Interface chemistry of a minibinder designed against a nematode HMG box protein

The target is an HMG box domain-containing protein from Chromadorea, possibly a single domain of it, with the sequence: MSKESKSKIVSKTITKRTTNKKKKDPNAPKKALSAYFLWLNDNRSSIKQPGMGVAEVAKAAGTIWRGMGAEDKAKWEKMAEDDKKRYATELENYKKSKGEEEDNGDDN

The starting design is an 86-residue minibinder: QSKSKALLAGLSPEARRKVEKLLKELKEMVEEGTIDPPKAIEFIAEILDIPMSKEDKRAVVDEALEILPEDLADDAENFADMVLND

Predicted structure:
Amino acid sequence: MSKESKSKIVSKTITKRTTNKKKKDPNAPKKALSAYFLWLNDNRSSIKQPGMGVAEVAKAAGTIWRGMGAEDKAKWEKMAEDDKKRYATELENYKKSKGEEEDNGDDN
Amino acid sequence: QSKSKALLAGLSPEARRKVEKLLKELKEMVEEGTIDPPKAIEFIAEILDIPMSKEDKRAVVDEALEILPEDLADDAENFADMVLND
Repeated sequence: MSKESKSKIVSKTITKRTTNKKKKDPNAPKKALSAYFLWLNDNRSSIKQPGMGVAEVAKAAGTIWRGMGAEDKAKWEKMAEDDKKRYATELENYKKSKGEEEDNGDDN
Repeated sequence: QSKSKALLAGLSPEARRKVEKLLKELKEMVEEGTIDPPKAIEFIAEILDIPMSKEDKRAVVDEALEILPEDLADDAENFADMVLND
């Protein structure tokens, strides 16, 4: 008497999770910017001199930033922290507008 | 990466040499873990300073953004957009 003629082995899953990269949603909030970029955006034109290329300006900016003490950076670090709070708030609101449909089984 | 090779082959010899050097240096810094926001922006700025079309600058920047860690890539992309839209 053979009894194993009908085994349910079809549920064997050979699923690959090849990517967790998410597609950009145009309604998704923009990620927070670093303190350095916030400072650079505000100071780039002041650093630029006639005849400087983009690379020369960026290198001069980097040198200035690295020479700045913590006190001089504090304003920009605060702005970056505030931008992280802005992003966190916008992200939460974005998830709330999507969360009404509730994702199930998602391993974010 | 056959797309990277096609892009590089379409550049002038001078531009290609500069781009190849920069992308190699960027990869090395990322592997070493020494890349930070000022350095990421310096690499992008050097790409943007190379004499090539705006379209080619955009394409090379996109290659650099693929190499960068995601948080640095956001800063770098915004910088490139700011410069190219000036």

The site includes a nonpolar surface formed by the target's Leu33, Tyr36, Phe37, Leu40, Val54, Ala55 and Ala58, together with its basic Lys31, Arg44, Lys59 and Arg66. The binder meets it mainly through helices 3 and 5. All structures and outcomes here are computed predictions, untested by experiment. Each round edits the template, meaning the best binder so far, and is judged against it.

1. The combination of E42D, A45W and D74W is predicted to be severely harmful. In the template, binder Glu42 forms a salt bridge with target Arg66, binder Ala45 rests against target Val54 and Ala55, and binder Asp74 meets target Lys31. The variant cannot be placed reliably, so its contacts are unknown. Crowding by either tryptophan and the shorter reach of aspartate are plausible causes.

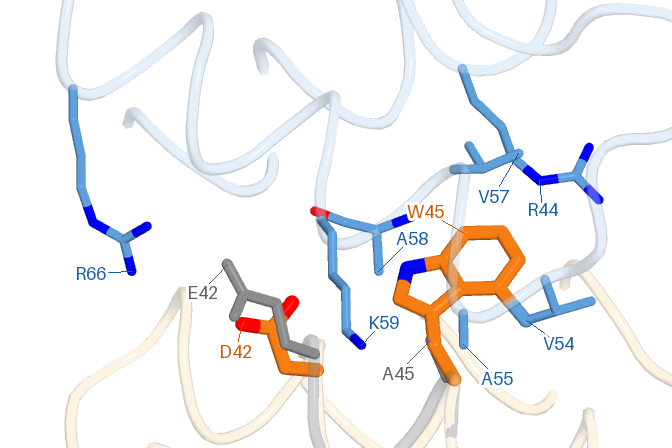
A45W and E42D near target Val54, Ala55, Lys59 and Arg66, with old side chains in gray, new ones in orange and target residues in blue. Each close-up shows one of several predicted models, with close polar atoms joined by dashes; the text counts only contacts that most of the models share.

2. E20M, K39T and N78A together are predicted to be helpful. Binder Lys39 only grazes target Arg66, whereas the new threonine hydrogen-bonds to it. Binder Ala78 keeps the asparagine's contacts with target Leu33 and Phe37, and a methyl group may suit these nonpolar neighbours better than an amide. Binder position 20 has no persistent contact in either form. The contributions cannot be separated here, and all three edits enter the template.

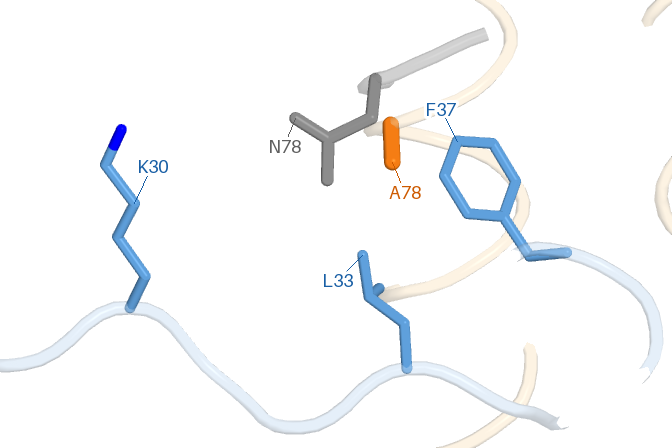
N78A beside target Lys30, Leu33 and Phe37.

3. Pairing D36R with A45I is predicted to be very harmful. No dependable placement emerges for the variant. Binder Asp36 pairs with target Arg66 in the template, so arginine could turn attraction into repulsion, while isoleucine may not fit where alanine meets target Val54 and Ala55.

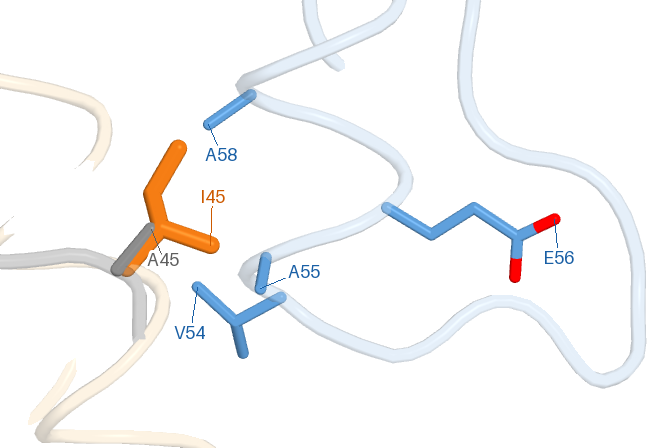
A45I near target Val54, Ala55 and Ala58, with the variant laid onto the template's pose.

4. The edits K3Y, E42M and M82F are predicted to be strongly harmful. Binder Met42 still lies against target Ala58 and Lys59, but cannot reproduce the glutamate's salt bridge to target Arg66. Binder Phe82 only skims target Asn41 and Arg44, against which the more flexible methionine packs. Contacts with target Ala55 and Leu33 are lost elsewhere, and binder position 3 stays outside the interface. Either interface edit could be responsible.

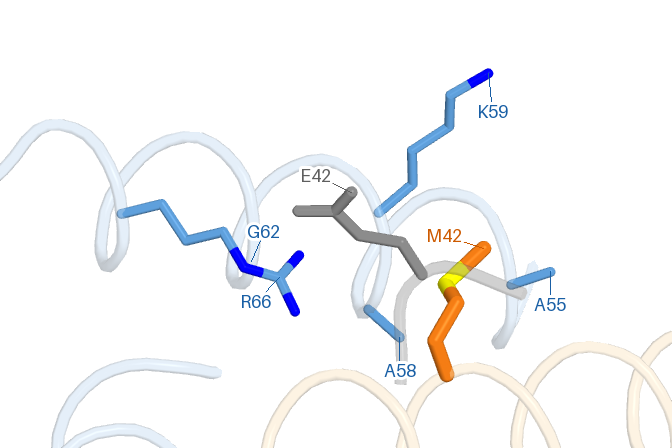
E42M among target Ala58, Lys59 and Arg66.

5. T34K with T39K is predicted to be harmless, though without benefit, so the template stands. Binder position 34 makes no lasting contact, and restoring binder Lys39 gives up the hydrogen bond to target Arg66. That bond therefore seems dispensable, which suggests that the gain in round 2 owes more to another edit, perhaps N78A.

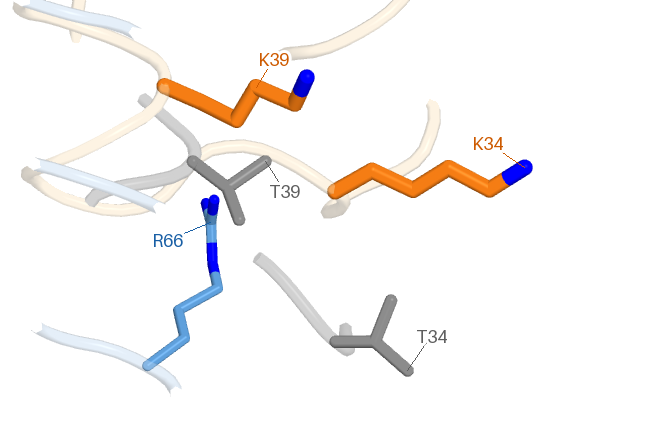
T39K and T34K, shown with target Arg66.

6. D49E, D62E and L65R are predicted to be neutral as a set and are not kept. Binder Asp49 hydrogen-bonds to the backbone of target Val54 and Ala55, and the longer glutamate retains only the bond to the latter. Binder position 62 loses a salt bridge to target Lys22, binder Arg65 approaches the like charge of target Lys24, and binder Leu48 leaves target Val54. The contacts do not explain why these changes are tolerated.

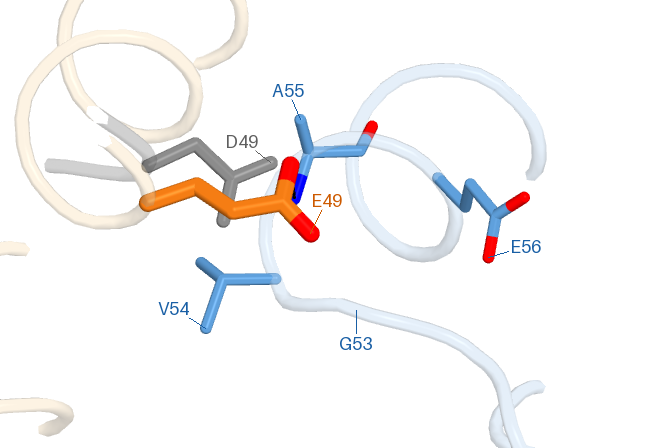
D49E next to target Gly53, Val54 and Ala55.

7. A45V and E46Q are predicted to do substantial harm. Binder Val45 still touches target Val54 and Ala55, but binder Gln46 loses the glutamate's salt bridge to target Lys59 and its packing against target Ala55. The binder shifts, bringing its Pro38 onto target Gly62 and Trp65 while shedding contacts with target Leu40, Gly53 and Val54. Added bulk, lost charge or both may displace helix 3.

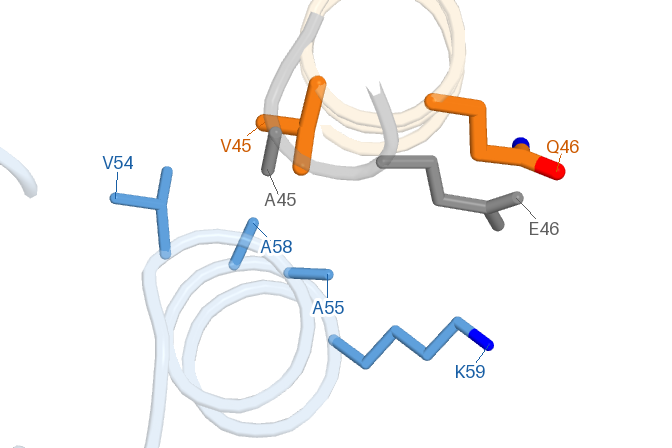
A45V and E46Q facing target Val54, Ala55, Ala58 and Lys59.

8. Introducing A45H, L48M and A78V is predicted to be severely harmful. The binder adopts a different pose, in which its His45 hydrogen-bonds to target Arg44 instead of meeting target Val54 and Ala55. Binder Met48 loses the leucine's contact with target Val54, and binder Val78 exchanges target Phe37 for Lys30 and Lys31. Every enlargement of binder Ala45 so far accompanies a large loss, suggesting limited room, although none is tested alone.

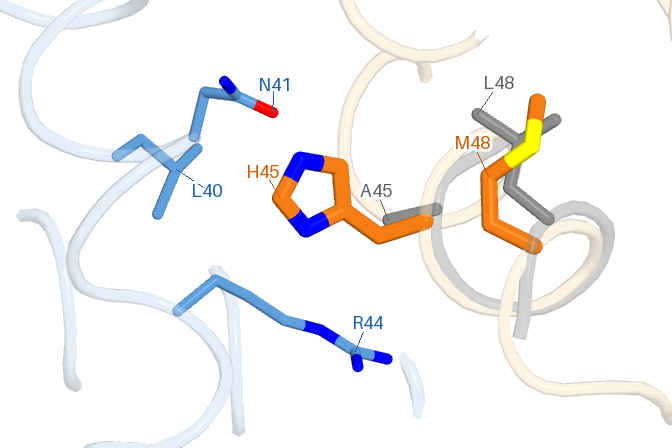
A45H and L48M with target Leu40, Asn41 and Arg44, the template binder laid onto the new pose.

9. D74F with D75M is predicted to be highly harmful. In the template, binder Asp74 forms a salt bridge with target Lys31, and binder Asp75 hydrogen-bonds to the backbone and side chain of target Ser34. Both replacements reach target Leu33, but the polar bonds vanish and binder Ala78 loses its own contact with that leucine. Nonpolar packing appears to be a poor substitute for the bonds to this loop.

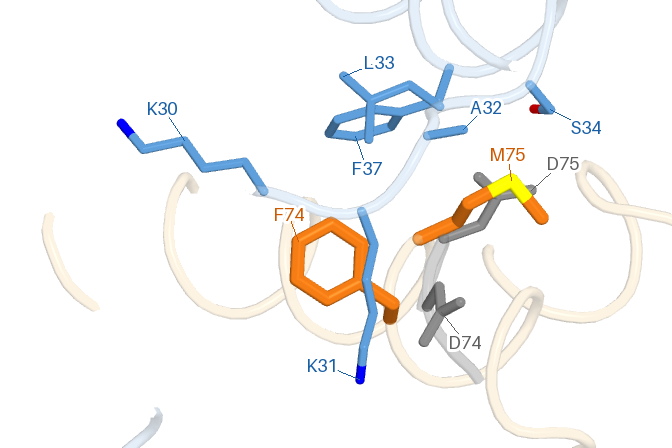
D75M and D74F along target Lys31, Leu33 and Ser34.

10. The pair A45G and D74N is predicted to be helpful, and both edits join the template. Binder Gly45 only brushes target Val54 and Ala55, while binder Asn74 stays against target Lys31 without the salt bridge. Binder Asp75 gains packing against target Phe37, and binder Asp49 loses packing against target Ala55. The helices may settle more comfortably, but the contacts offer no clear explanation.

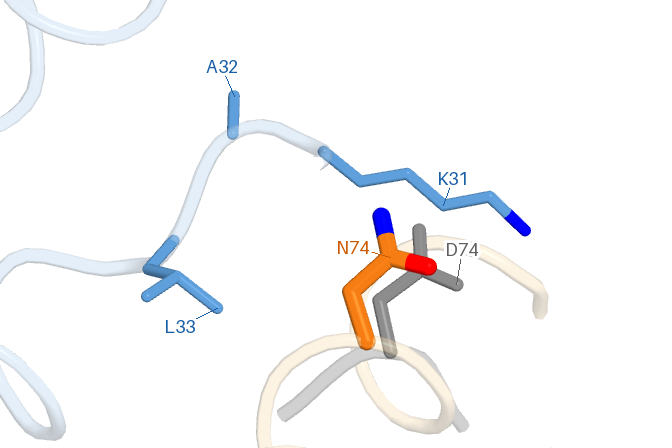
D74N beside target Lys31, Ala32 and Leu33.

11. E46D and N74F are predicted to be harmful. The shorter binder Asp46 loses the salt bridge to target Lys59 and scarcely reaches target Ala55. Binder Phe74 spreads across target Lys31, Ala32 and Leu33, while binder Ala78 loses that leucine, as in round 9. Insufficient reach in helix 3 or competition for space in helix 5 could account for the result.

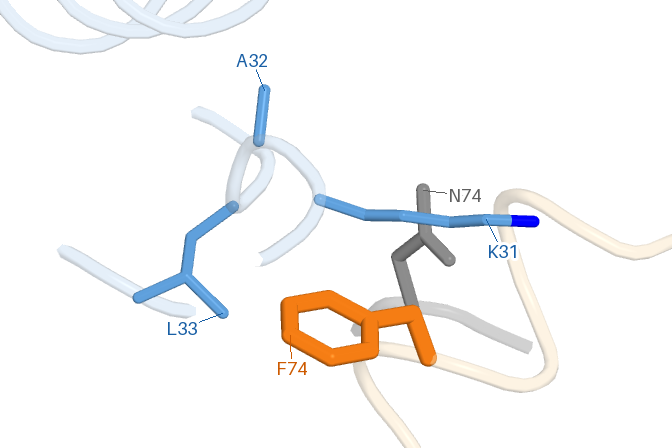
N74F alongside target Lys31, Ala32 and Leu33.

12. P51L and K57R are predicted to be harmless, and the template is unchanged. These binder positions lie in a loop and in helix 4, and neither engages the target consistently before or after editing, which fits the lack of effect.

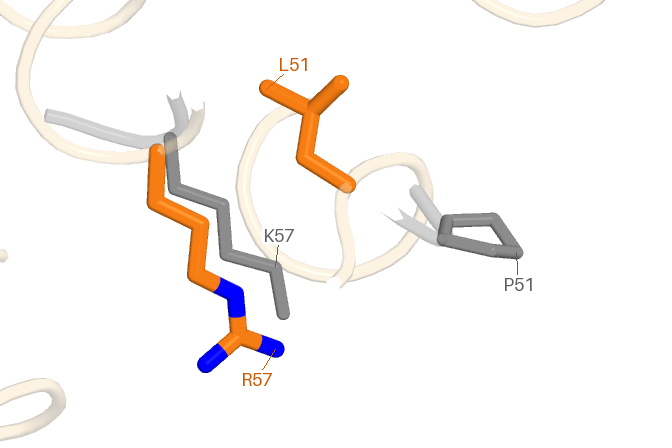
P51L and K57R, with no target residue near enough to be drawn.

13. Combining I41T, G45A and D86N is predicted to be harmful. Binder Ile41 lies against target Tyr36 and Leu40, whereas the smaller, more polar threonine holds only the tyrosine. Binder Ala45 regains its packing against target Val54 and Ala55. At the binder's C-terminus, Asn86 gives up the aspartate's salt bridges to target Arg44 and Lys48. This round alone cannot assign the cost.

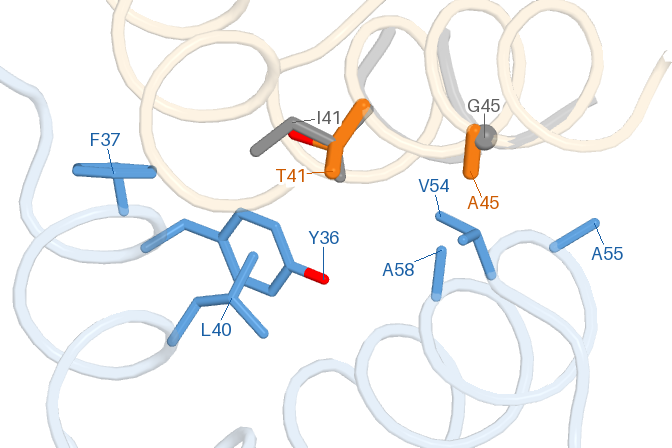
I41T and G45A near target Tyr36, Leu40, Val54 and Ala55.

14. I41T and D86N, with binder Gly45 retained, are also predicted to be harmful. Binder Thr41 makes only glancing contact with target Tyr36, Leu40 and Ala58. The terminal salt bridges disappear, as does that between binder Glu46 and target Lys59. The harm evidently does not require G45A.

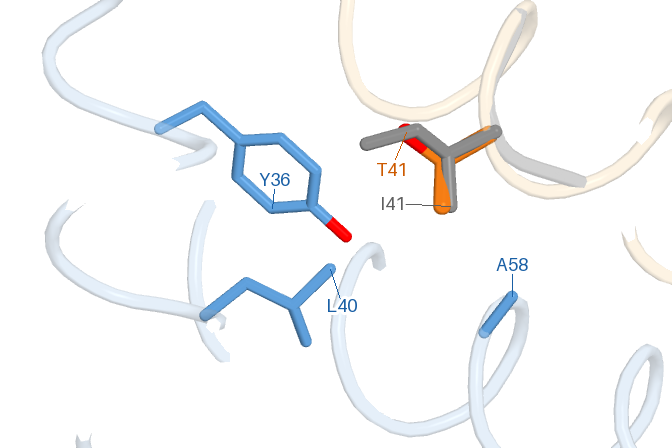
I41T with target Tyr36, Leu40 and Ala58, the template binder laid onto the new pose.

15. The set I41T, K57R and D86N is likewise predicted to be harmful. Binder Thr41 again sits loosely against the nonpolar surface, and binder Asn86 just reaches target Arg44. Binder Arg57 finds no stable partner on the target and offers no apparent compensation.

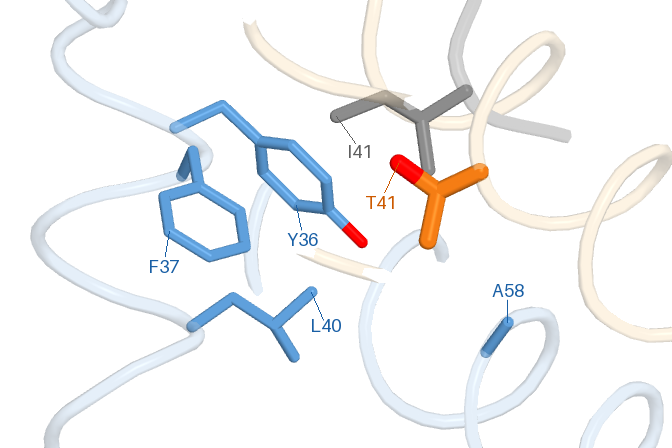
I41T among target Tyr36, Phe37, Leu40 and Ala58.

16. G45A with D86N is predicted to be harmless, and the template stays. Binder Ala45 rests against target Val54 and Ala55, and the terminal salt bridges are lost without evident cost. This variant differs from that of round 13 only in keeping binder Ile41, so the harm there traces to I41T, probably through poorer nonpolar packing. The tolerance of alanine also hints that D74N contributes to the gain in round 10.

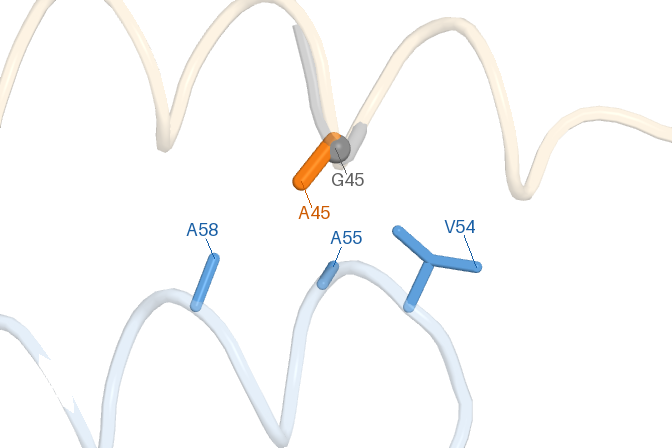
G45A facing target Val54, Ala55 and Ala58.

17. Together, E42R and V83W are predicted to be harmful. Binder Arg42 loses the salt bridge to target Arg66 and brings positive charge to a basic region, where binder Glu46 also loses its pairing with target Lys59. Binder Trp83 extends the valine's contact with target Val54 to target Lys48 and Val57. Charge reversal is a likely cause, but the tryptophan's effect is unresolved.

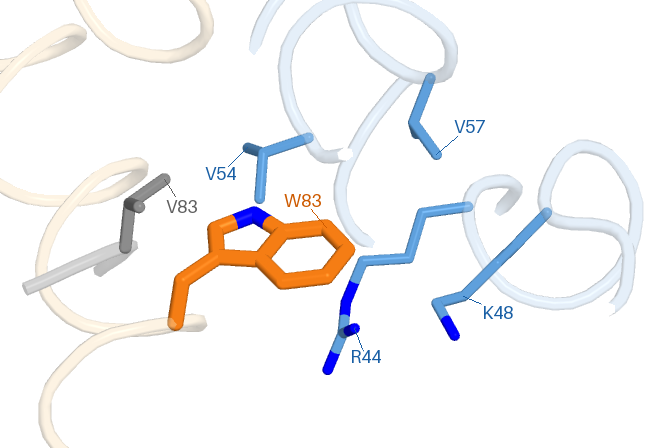
V83W near target Arg44, Lys48, Val54 and Val57.

18. V19A, I41T and D49S are predicted to have a harmful effect. Binder Thr41 loses target Leu40, and binder Ser49 keeps the backbone hydrogen bond to target Ala55 but not the contacts with target Gly53 and Val54. Binder Asp75 no longer packs against target Ser34, while binder position 19 remains outside the interface. I41T may suffice to explain the loss, leaving the serine's role uncertain.

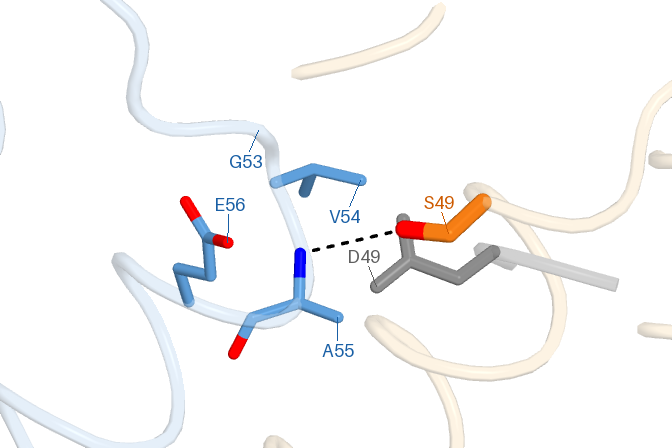
D49S next to target Gly53, Val54 and Ala55.

The best design is the template from round 10, carrying E20M, K39T, A45G, D74N and N78A. It is predicted to be far better than the start, and its interface is modelled with confidence.

Its sequence is: QSKSKALLAGLSPEARRKVMKLLKELKEMVEEGTIDPPTAIEFIGEILDIPMSKEDKRAVVDEALEILPEDLANDAEAFADMVLND

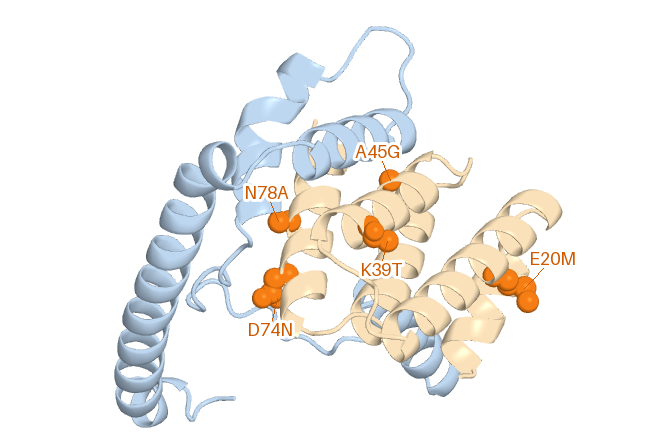
The whole final complex, with the target in pale blue, the binder in pale orange and side chains that differ from the start as orange spheres.

Against this target, the predictions favor a closely fitted nonpolar centre with acidic and polar residues around it. In binder helix 3, the clearest preference is for hydrophobic Ile41 against target Tyr36 and Leu40. Glycine or alanine is favored at binder position 45, opposite target Val54 and Ala55. Glutamates at binder positions 42 and 46 supply the charge and reach to meet target Arg66 and Lys59, and either acidic residue at binder position 49 can bond to the target backbone.

In binder helix 5, the favored arrangement places polar Asn74 by target Lys31, Asp75 in hydrogen bonds with target Ser34, and small Ala78 against target Leu33 and Phe37. Binder Phe79, Met82 and Val83 complete the modelled packing, although their individual importance is untested. The bonds made by binder Thr39 and Asp86 appear expendable. With the caution that most of the evidence comes from combined edits, the predictions disfavor threonine at binder position 41, anything larger than alanine at 45, large nonpolar groups at 74 and 75, and shortening, neutralizing or reversing the charge of the acids that face target Lys59 and Arg66.